# Reading a minibinder interface, edit by edit

The target is the excinuclease ABC, C subunit-like protein from Halomonadaceae.

Target sequence: MAEDDRDAPAQRWYLYLVETAAGALYTGVTTDVARRFREHRDGKRGARALRGKGPLTLRHAEYVGGHGEALRQEAALKKLSPAAKRAWLAQRESEPTSS

Starting binder sequence: HINRPFTEEEGRQIMDNAVDEYKDLYDDPEKFLSALYYVARFYVKETGISASVLKEMIEVVRSMKDEILEKYGKEYEKSVDDLVKAMEKLQ

This is the structural model for those sequences.
């Protein structure tokens, strides 16, 4: 951090996974899931790794906390093999949800 | 095998996404630049990325300098260059 940066973002951060047409999973963090997914879907303002990979599907999103916790979660998921990332996602998708 | 070193390509993707996300989040260039520094510092200190991965993250900032200045104004060129220098010192 810069020596005296006490104004670090206090935003609420989310972890999300986007699936490409080819089935690859992209992990990201954002303060606004709907906005960021639209940016990825629309291409020009989205991640370079996702350009031309559509149609895209938002597979998962969850609240994780502050900026540092979000980065920690992002790093952990990006280190997973493709198979391990799919297993992680399957566990999230099998959890009960309200209809 | 699930816990492996970050690749250079992953470092580029992390920083590329950070630049894009924070351009949308911050209108204030100083907050934008501080946020980019925070990401780089986080990955060095908390995840142990290699010097070569950090170098690639720095190169993303260099390669996107014109886009950053288009958003915030050319008067911030020195501030972007200072960010690069600060990132280089994270090793």
């Amino acid at each position: 951090m810069a020596e005296d940066d006490r104004d670090a973002p206090a935003q609420r951060w989310y972890l999300y996974l986007v699936e490409t047409a080819a089935g690859a999973l992209y992990t990201g963090v954002t303060t606004d899931v709907a906005r960021r997914f639209r940016e990825h879907r629309d291409g020009k303002r989205g991640a370079r790794a996702l350009r031309g990979k559509g149609p895209l599907t938002l597979r998962h999103a969850e609240y994780v906390g502050g900026h540092g916790e979000a980065l920690r979660q992002e790093a952990a998921l990006k280190k997973l093999s493709p198979a391990a990332k799919r297993a992680w996602l399957a566990q999230r998708e099998s959890e009960p949800t309200s209809s | 095998h699930i816990n492996r070193p970050f690749t250079e390509e992953e470092g580029r993707q992390i920083m590329d996404n950070a630049v894009d996300e924070y351009k949308d989040l911050y209108d204030d260039p100083e907050k934008f630049l501080s946020a980019l520094y925070y990401v780089a510092r986080f990955y060095v200190k908390e995840t142990g990325i290699s010097a070569s991965v950090l170098k690639e993250m720095i190169e993303v900032v260099r390669s996107m300098k014109d886009e950053i200045l288009e958003k915030y104004g050319k008067e911030y060129e020195k501030s972007v260059d200072d960010l690069v220098k600060a990132m280089e010192k994270l090793q």

Every structure here is modelled, and every binding outcome is a prediction drawn from those models rather than a measurement.

## E10K

Is the E10K mutant a weaker or stronger partner for the target than the starting design?

Result: Much weaker, the prediction suggests. Binder Glu10, in helix 1, only grazes target Lys78, yet with lysine here the binder cannot be placed reliably. Repulsion between like charges is a plausible cause. The starting design remains the template, the best design so far and the base for the next edit.

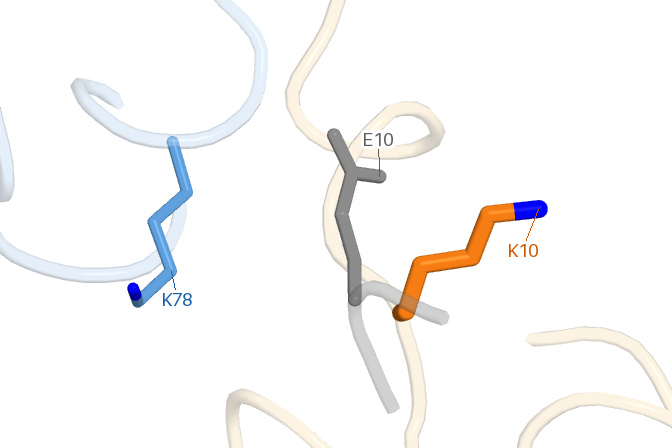
E10K laid onto the template's pose near target Lys78, with the old side chain gray, the new one orange and the target blue. These views use one predicted model apiece and draw its polar contacts as dashes; the text counts only contacts that most of the models share.

## F6D

What is the expected binding outcome of F6D relative to the template?

Result: Likely impaired. Binder Phe6 reaches from a loop to rest against target Ala75, Lys78 and Lys79, while the mutant's placement is uncertain. Lysines have long hydrocarbon stems, which probably suit an aromatic ring better than a short, charged aspartate.

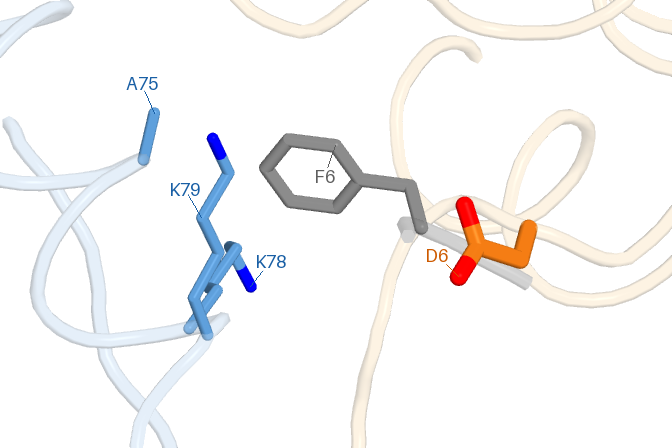
F6D beside target Ala75, Lys78 and Lys79.

## Y38F

Would Y38F be a step backward for this binder?

Result: Yes, predicted binding worsens sharply. Binder Tyr38, in helix 2, lies against target His67, Gly68 and Leu71. Phenylalanine lacks only the hydroxyl, yet no convincing complex emerges. That hydroxyl has no modelled hydrogen bond to the target, so the contacts do not explain the loss.

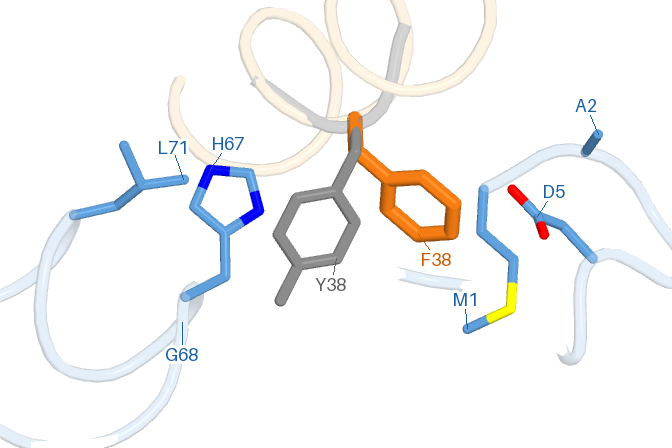
Y38F on the template's pose, near target His67, Gly68 and Leu71.

## D16G and F42R

Would you keep the mutant with D16G and F42R, or drop it?

Result: Drop it; predicted binding suffers badly. In the template, binder Asp16 forms a salt bridge and a hydrogen bond with target Arg48, and binder Phe42 covers target Leu71 and Arg72. The mutant has no dependable pose. Glycine removes the acid and can loosen a helix, while arginine brings positive charge toward target Arg72. Either edit could be responsible.

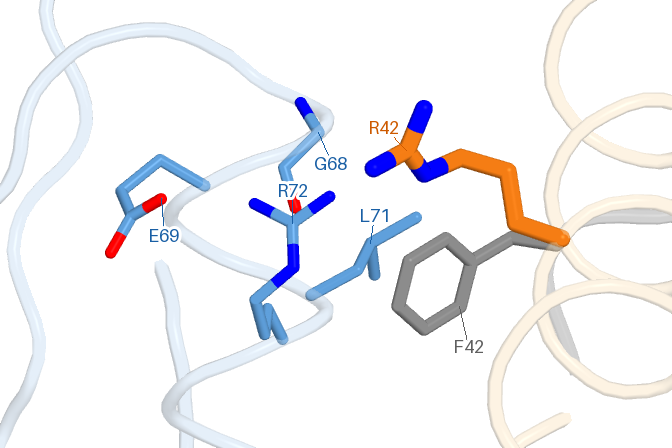
F42R on the template's pose, near target Leu71 and Arg72.

## E10R

Does E10R impair binding to the target?

Result: Yes, computed binding is severely impaired. The light touch of binder Glu10 on target Lys78 again gives way to an uncertain complex. Lysine and arginine differ in shape but fare alike, which points to their positive charge.

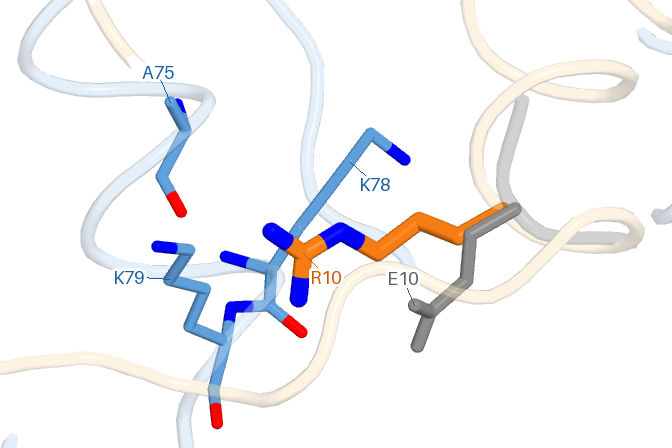
E10R on the template's pose, near target Ala75, Lys78 and Lys79.

## E10K and Y22F

Do E10K and Y22F together disrupt association with the target?

Result: Yes, modelled association is heavily disrupted. Binder Tyr22 leans on target Trp13 and hydrogen-bonds to target His67, a bond the phenylalanine side chain cannot make. No reliable pose remains, but E10K alone already does that, so the cost of Y22F is unknown.

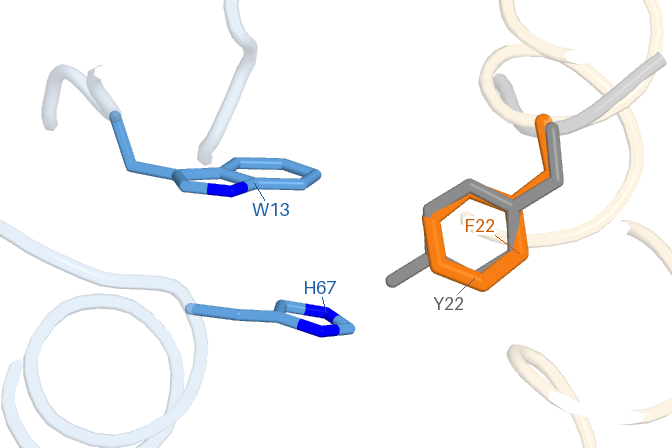
Y22F on the template's pose, near target Trp13 and His67.

## F6E

Is the F6E mutant a weaker or stronger partner?

Result: Far weaker, by prediction. The binder gives up the ring that covers target Ala75, Lys78 and Lys79, and finds no clear seat. Both acids fare poorly here despite the nearby lysines, suggesting that nonpolar packing matters more than charge pairing.

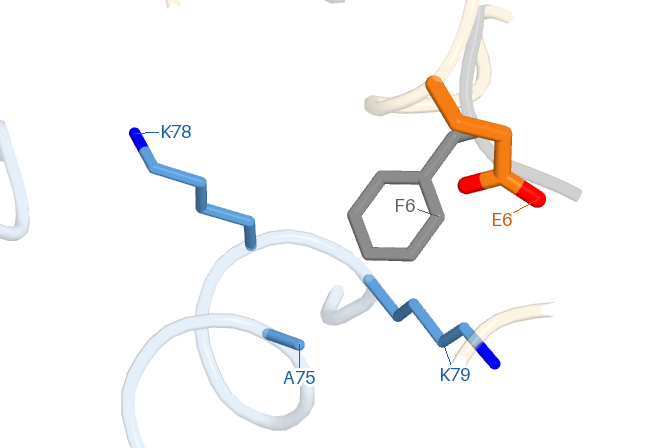
F6E beside target Ala75, Lys78 and Lys79.

## A35S and V39T

How is binding expected to compare with the template after A35S and V39T?

Result: Likely improved. Both edits add a hydroxyl to binder helix 2. Position 35 has no lasting target contact before or after. Binder Val39 sits against target Leu71, whereas Thr39 only brushes Leu71 and His67.

Elsewhere, binder Glu21 gains packing with target Trp13 and a hydrogen bond to Thr31 but loses its salt bridge to Arg36, and binder Asp24 settles against target Arg35. The benefit may come from a shift in how the binder sits, and neither edit can take sole credit. This mutant becomes the template.

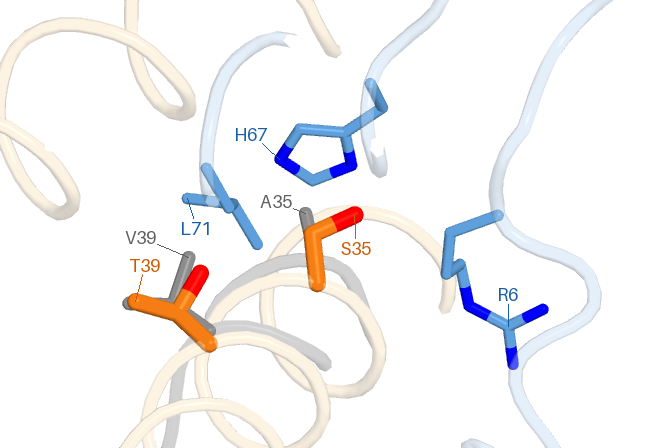
V39T and A35S with target Arg6, His67 and Leu71.

## D16E

Would D16E set this binder back?

Result: No, it is a predicted step forward. Binder Glu16 retains the aspartate's salt bridge and packing with target Arg48, along with the hydrogen bond to its backbone, and also reaches target Ala47. The same charge on a longer side chain seems to fit better. Meanwhile, binder Glu21 trades its hydrogen bond to target Thr31 for the Arg36 salt bridge, and binder Arg41 loses contact with target Glu3. D16E joins the template.

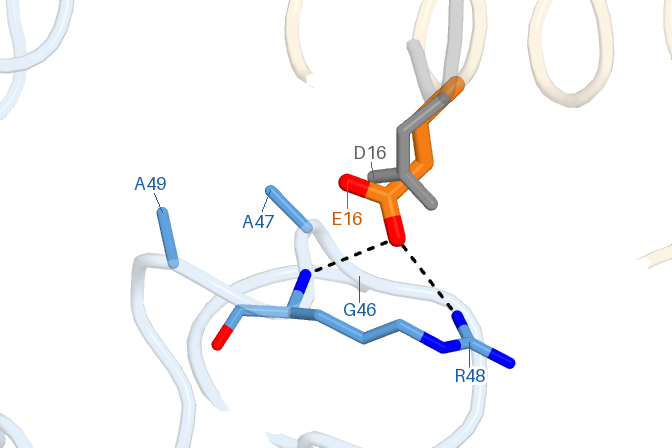
D16E beside target Ala47, Arg48 and Ala49.

## F6W and T47R

Would you keep or drop the mutant carrying F6W and T47R?

Result: Either way; predicted binding hardly shifts. Binder Trp6 covers target Ala75, Lys78 and Lys79 as phenylalanine does, consistent with a preference for a ring. Binder Arg47 rests on target Ala75, where Thr47 only skims Ala75 and Lys79. Some helix 1 contacts with the target's arginines are lost, so gains and losses may cancel. The template is unchanged.

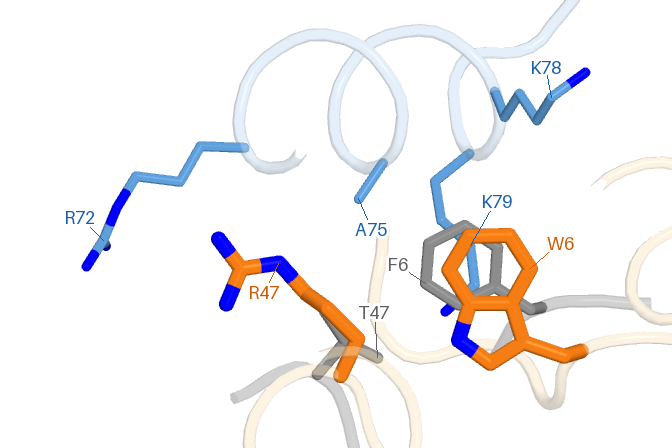
F6W and T47R with target Arg72, Ala75, Lys78 and Lys79.

## D20K and L25Y

Do D20K and L25Y impair binding?

Result: Yes, binding is expected to fall steeply. Binder Asp20 forms a salt bridge with target Arg36, and binder Leu25 nestles against target Ala10 and Thr31. The mutant cannot be positioned with confidence. Lysine may repel the arginine, or tyrosine may be too bulky; the pairing leaves this open.

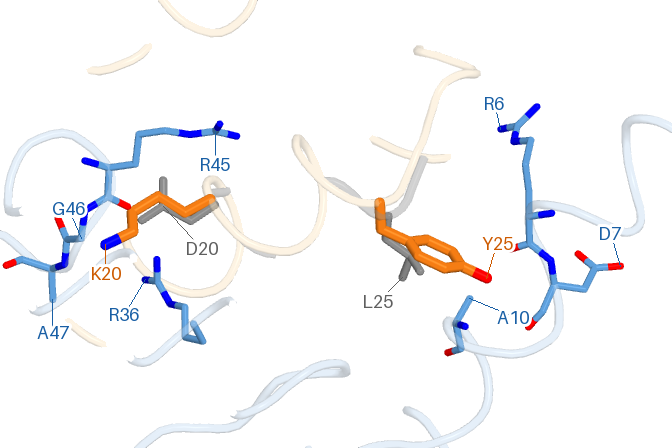
L25Y and D20K on the template's pose, with target residues including Ala10 and Arg36.

## E10D

Does E10D disrupt the binder's association with the target?

Result: No, predicted association is promoted. Binder Asp10 keeps the negative charge and, like glutamate, only grazes target Lys78. In the nearby loop, binder Ile2 and Arg4 gain backbone-to-backbone hydrogen bonds with target Ser81 and Lys79 respectively, replacing Arg4's earlier contacts with Lys79. Binder Glu21 also swaps its target Arg36 salt bridge for a Thr31 hydrogen bond. The shorter acid may let the loop settle, and E10D is carried forward.

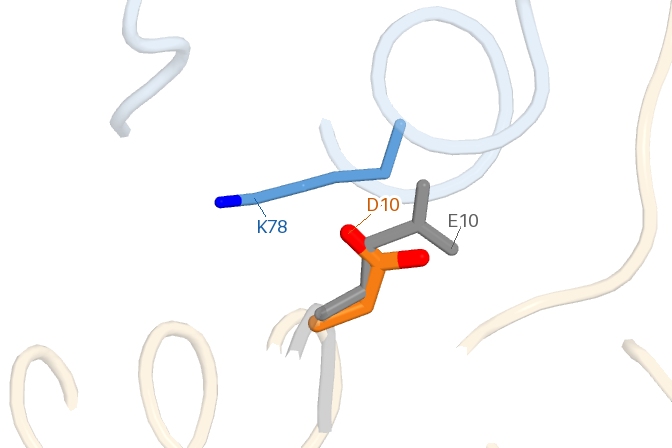
E10D beside target Lys78.

## N17R and E21G

Do N17R and E21G make a weaker or stronger partner?

Result: Much weaker, according to the model. Binder Asn17 hydrogen-bonds to target Arg36 and the backbone of Val29. Binder Glu21 touches target Trp13, hydrogen-bonds to Thr30 and Thr31, and pairs with Arg35. Glycine cannot sustain that network, and arginine may crowd or repel target Arg36. With no trustworthy pose, either edit or both could be to blame.

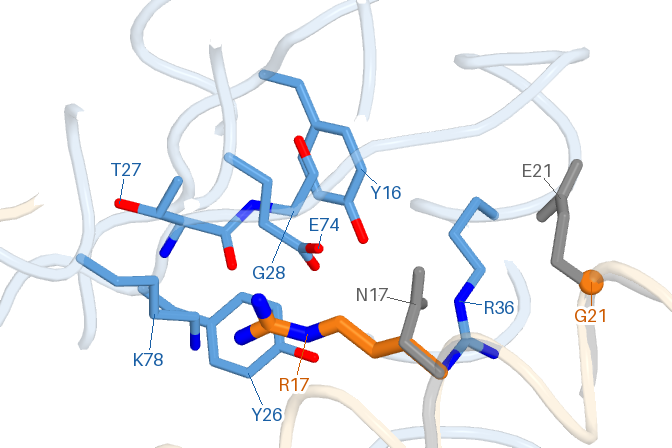
E21G and N17R on the template's pose, with target residues including Tyr26, Arg36 and Glu74.

## D24E and T47A

What binding outcome would you expect from D24E and T47A?

Result: Improved over the template, the prediction suggests. Binder Glu24 still lies against target Arg35 and near the like-charged Glu39, but lacks the aspartate's salt bridges to Arg35 and Arg45. Binder Ala47 lightly touches target Ala75, as threonine does, and also Lys79.

Elsewhere, binder Phe42 gains packing with target Ala75, binder Glu21 recovers target Arg36 at the expense of a Thr31 hydrogen bond, and binder Leu25 leaves target Gln11. These mixed changes do not clearly explain the gain. Both edits enter the template.

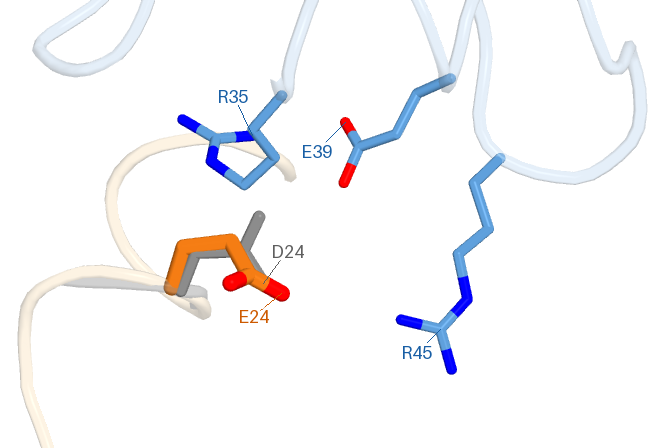
D24E beside target Arg35, Glu39 and Arg45.

## S35T and Y43K

Would S35T with Y43K be a step backward?

Result: Yes, computed binding worsens. Binder position 35 just brushes target His67 with either side chain. Binder Tyr43 lies on target Ala75 and hydrogen-bonds to its backbone and to Glu74. Lys43 instead forms a salt bridge with target Glu74 and a hydrogen bond to the backbone of Leu71, and binder Phe42 also loses target Ala75. The new charge pair may not repay the lost packing, though neither edit is tested alone.

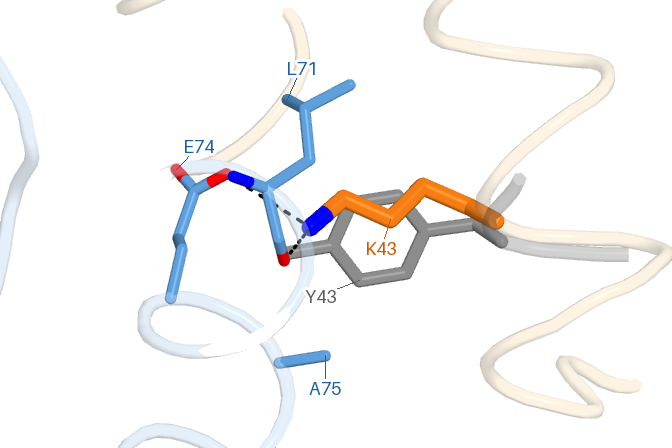
Y43K beside target Leu71, Glu74 and Ala75.

## D20P and E24F

Is the mutant with D20P and E24F one to keep or to drop?

Result: Drop it; expected binding suffers greatly. Binder Asp20 pairs with target Arg36, and binder Glu24 rests against target Arg35. With both replaced, no credible complex forms. Losing acids beside these arginines could be the cause, as could proline distorting helix 1.

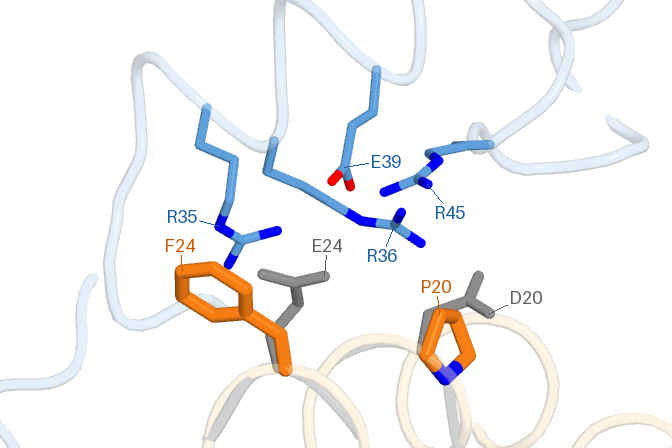
E24F and D20P on the template's pose, near target Arg35, Arg36, Glu39 and Arg45.

## The design with E10D, D16E, D24E, A35S, V39T and T47A

The template left after D24E and T47A ranks highest in the series. Its predicted binding is far better than the starting design's, and its interface is modelled with confidence.

Final sequence: HINRPFTEEDGRQIMENAVDEYKELYDDPEKFLSSLYYTARFYVKEAGISASVLKEMIEVVRSMKDEILEKYGKEYEKSVDDLVKAMEKLQ

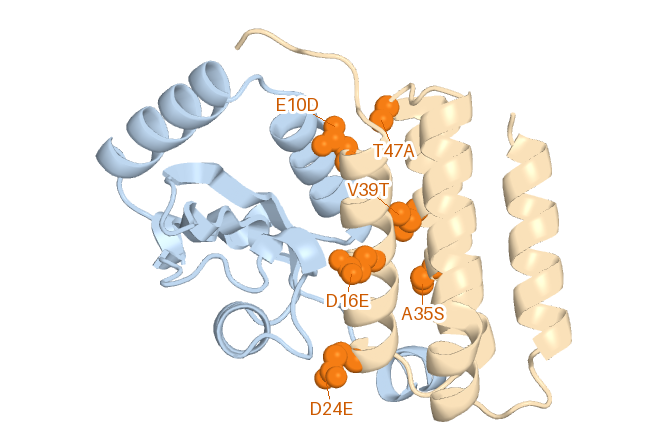
The whole final complex, with the target pale blue, the binder pale orange and side chains that differ from the start as orange spheres.

## What this target wants from a binder

Along binder helix 1, the predictions favor acids facing the target's arginines: Glu16 at Arg48, Asp20 at Arg36, Glu21 at Arg35 and Arg36, and Glu24 at Arg35. Binder Asn17 and Glu21 add hydrogen bonds to the target stretch from Val29 to Thr31. Length matters alongside charge, with aspartate preferred at binder position 10 and glutamate at 16.

Rings carry much of the modelled packing. Binder Tyr38, Phe42 and Tyr43 cover the target helix from His67 to Ala75, binder Tyr22 meets target Trp13 and His67, and binder Phe6 lies over target Ala75, Lys78 and Lys79, where tryptophan also seems tolerated. At the margins, small side chains do well at binder positions 35, 39 and 47, though only paired edits support this.

The predictions disfavor positive charge at binder position 10, an acid at 6, and phenylalanine in place of Tyr38. Less directly, the paired edits warn against glycine or proline in helix 1, removing its acids, and trading the rings at 42 and 43 for basic side chains.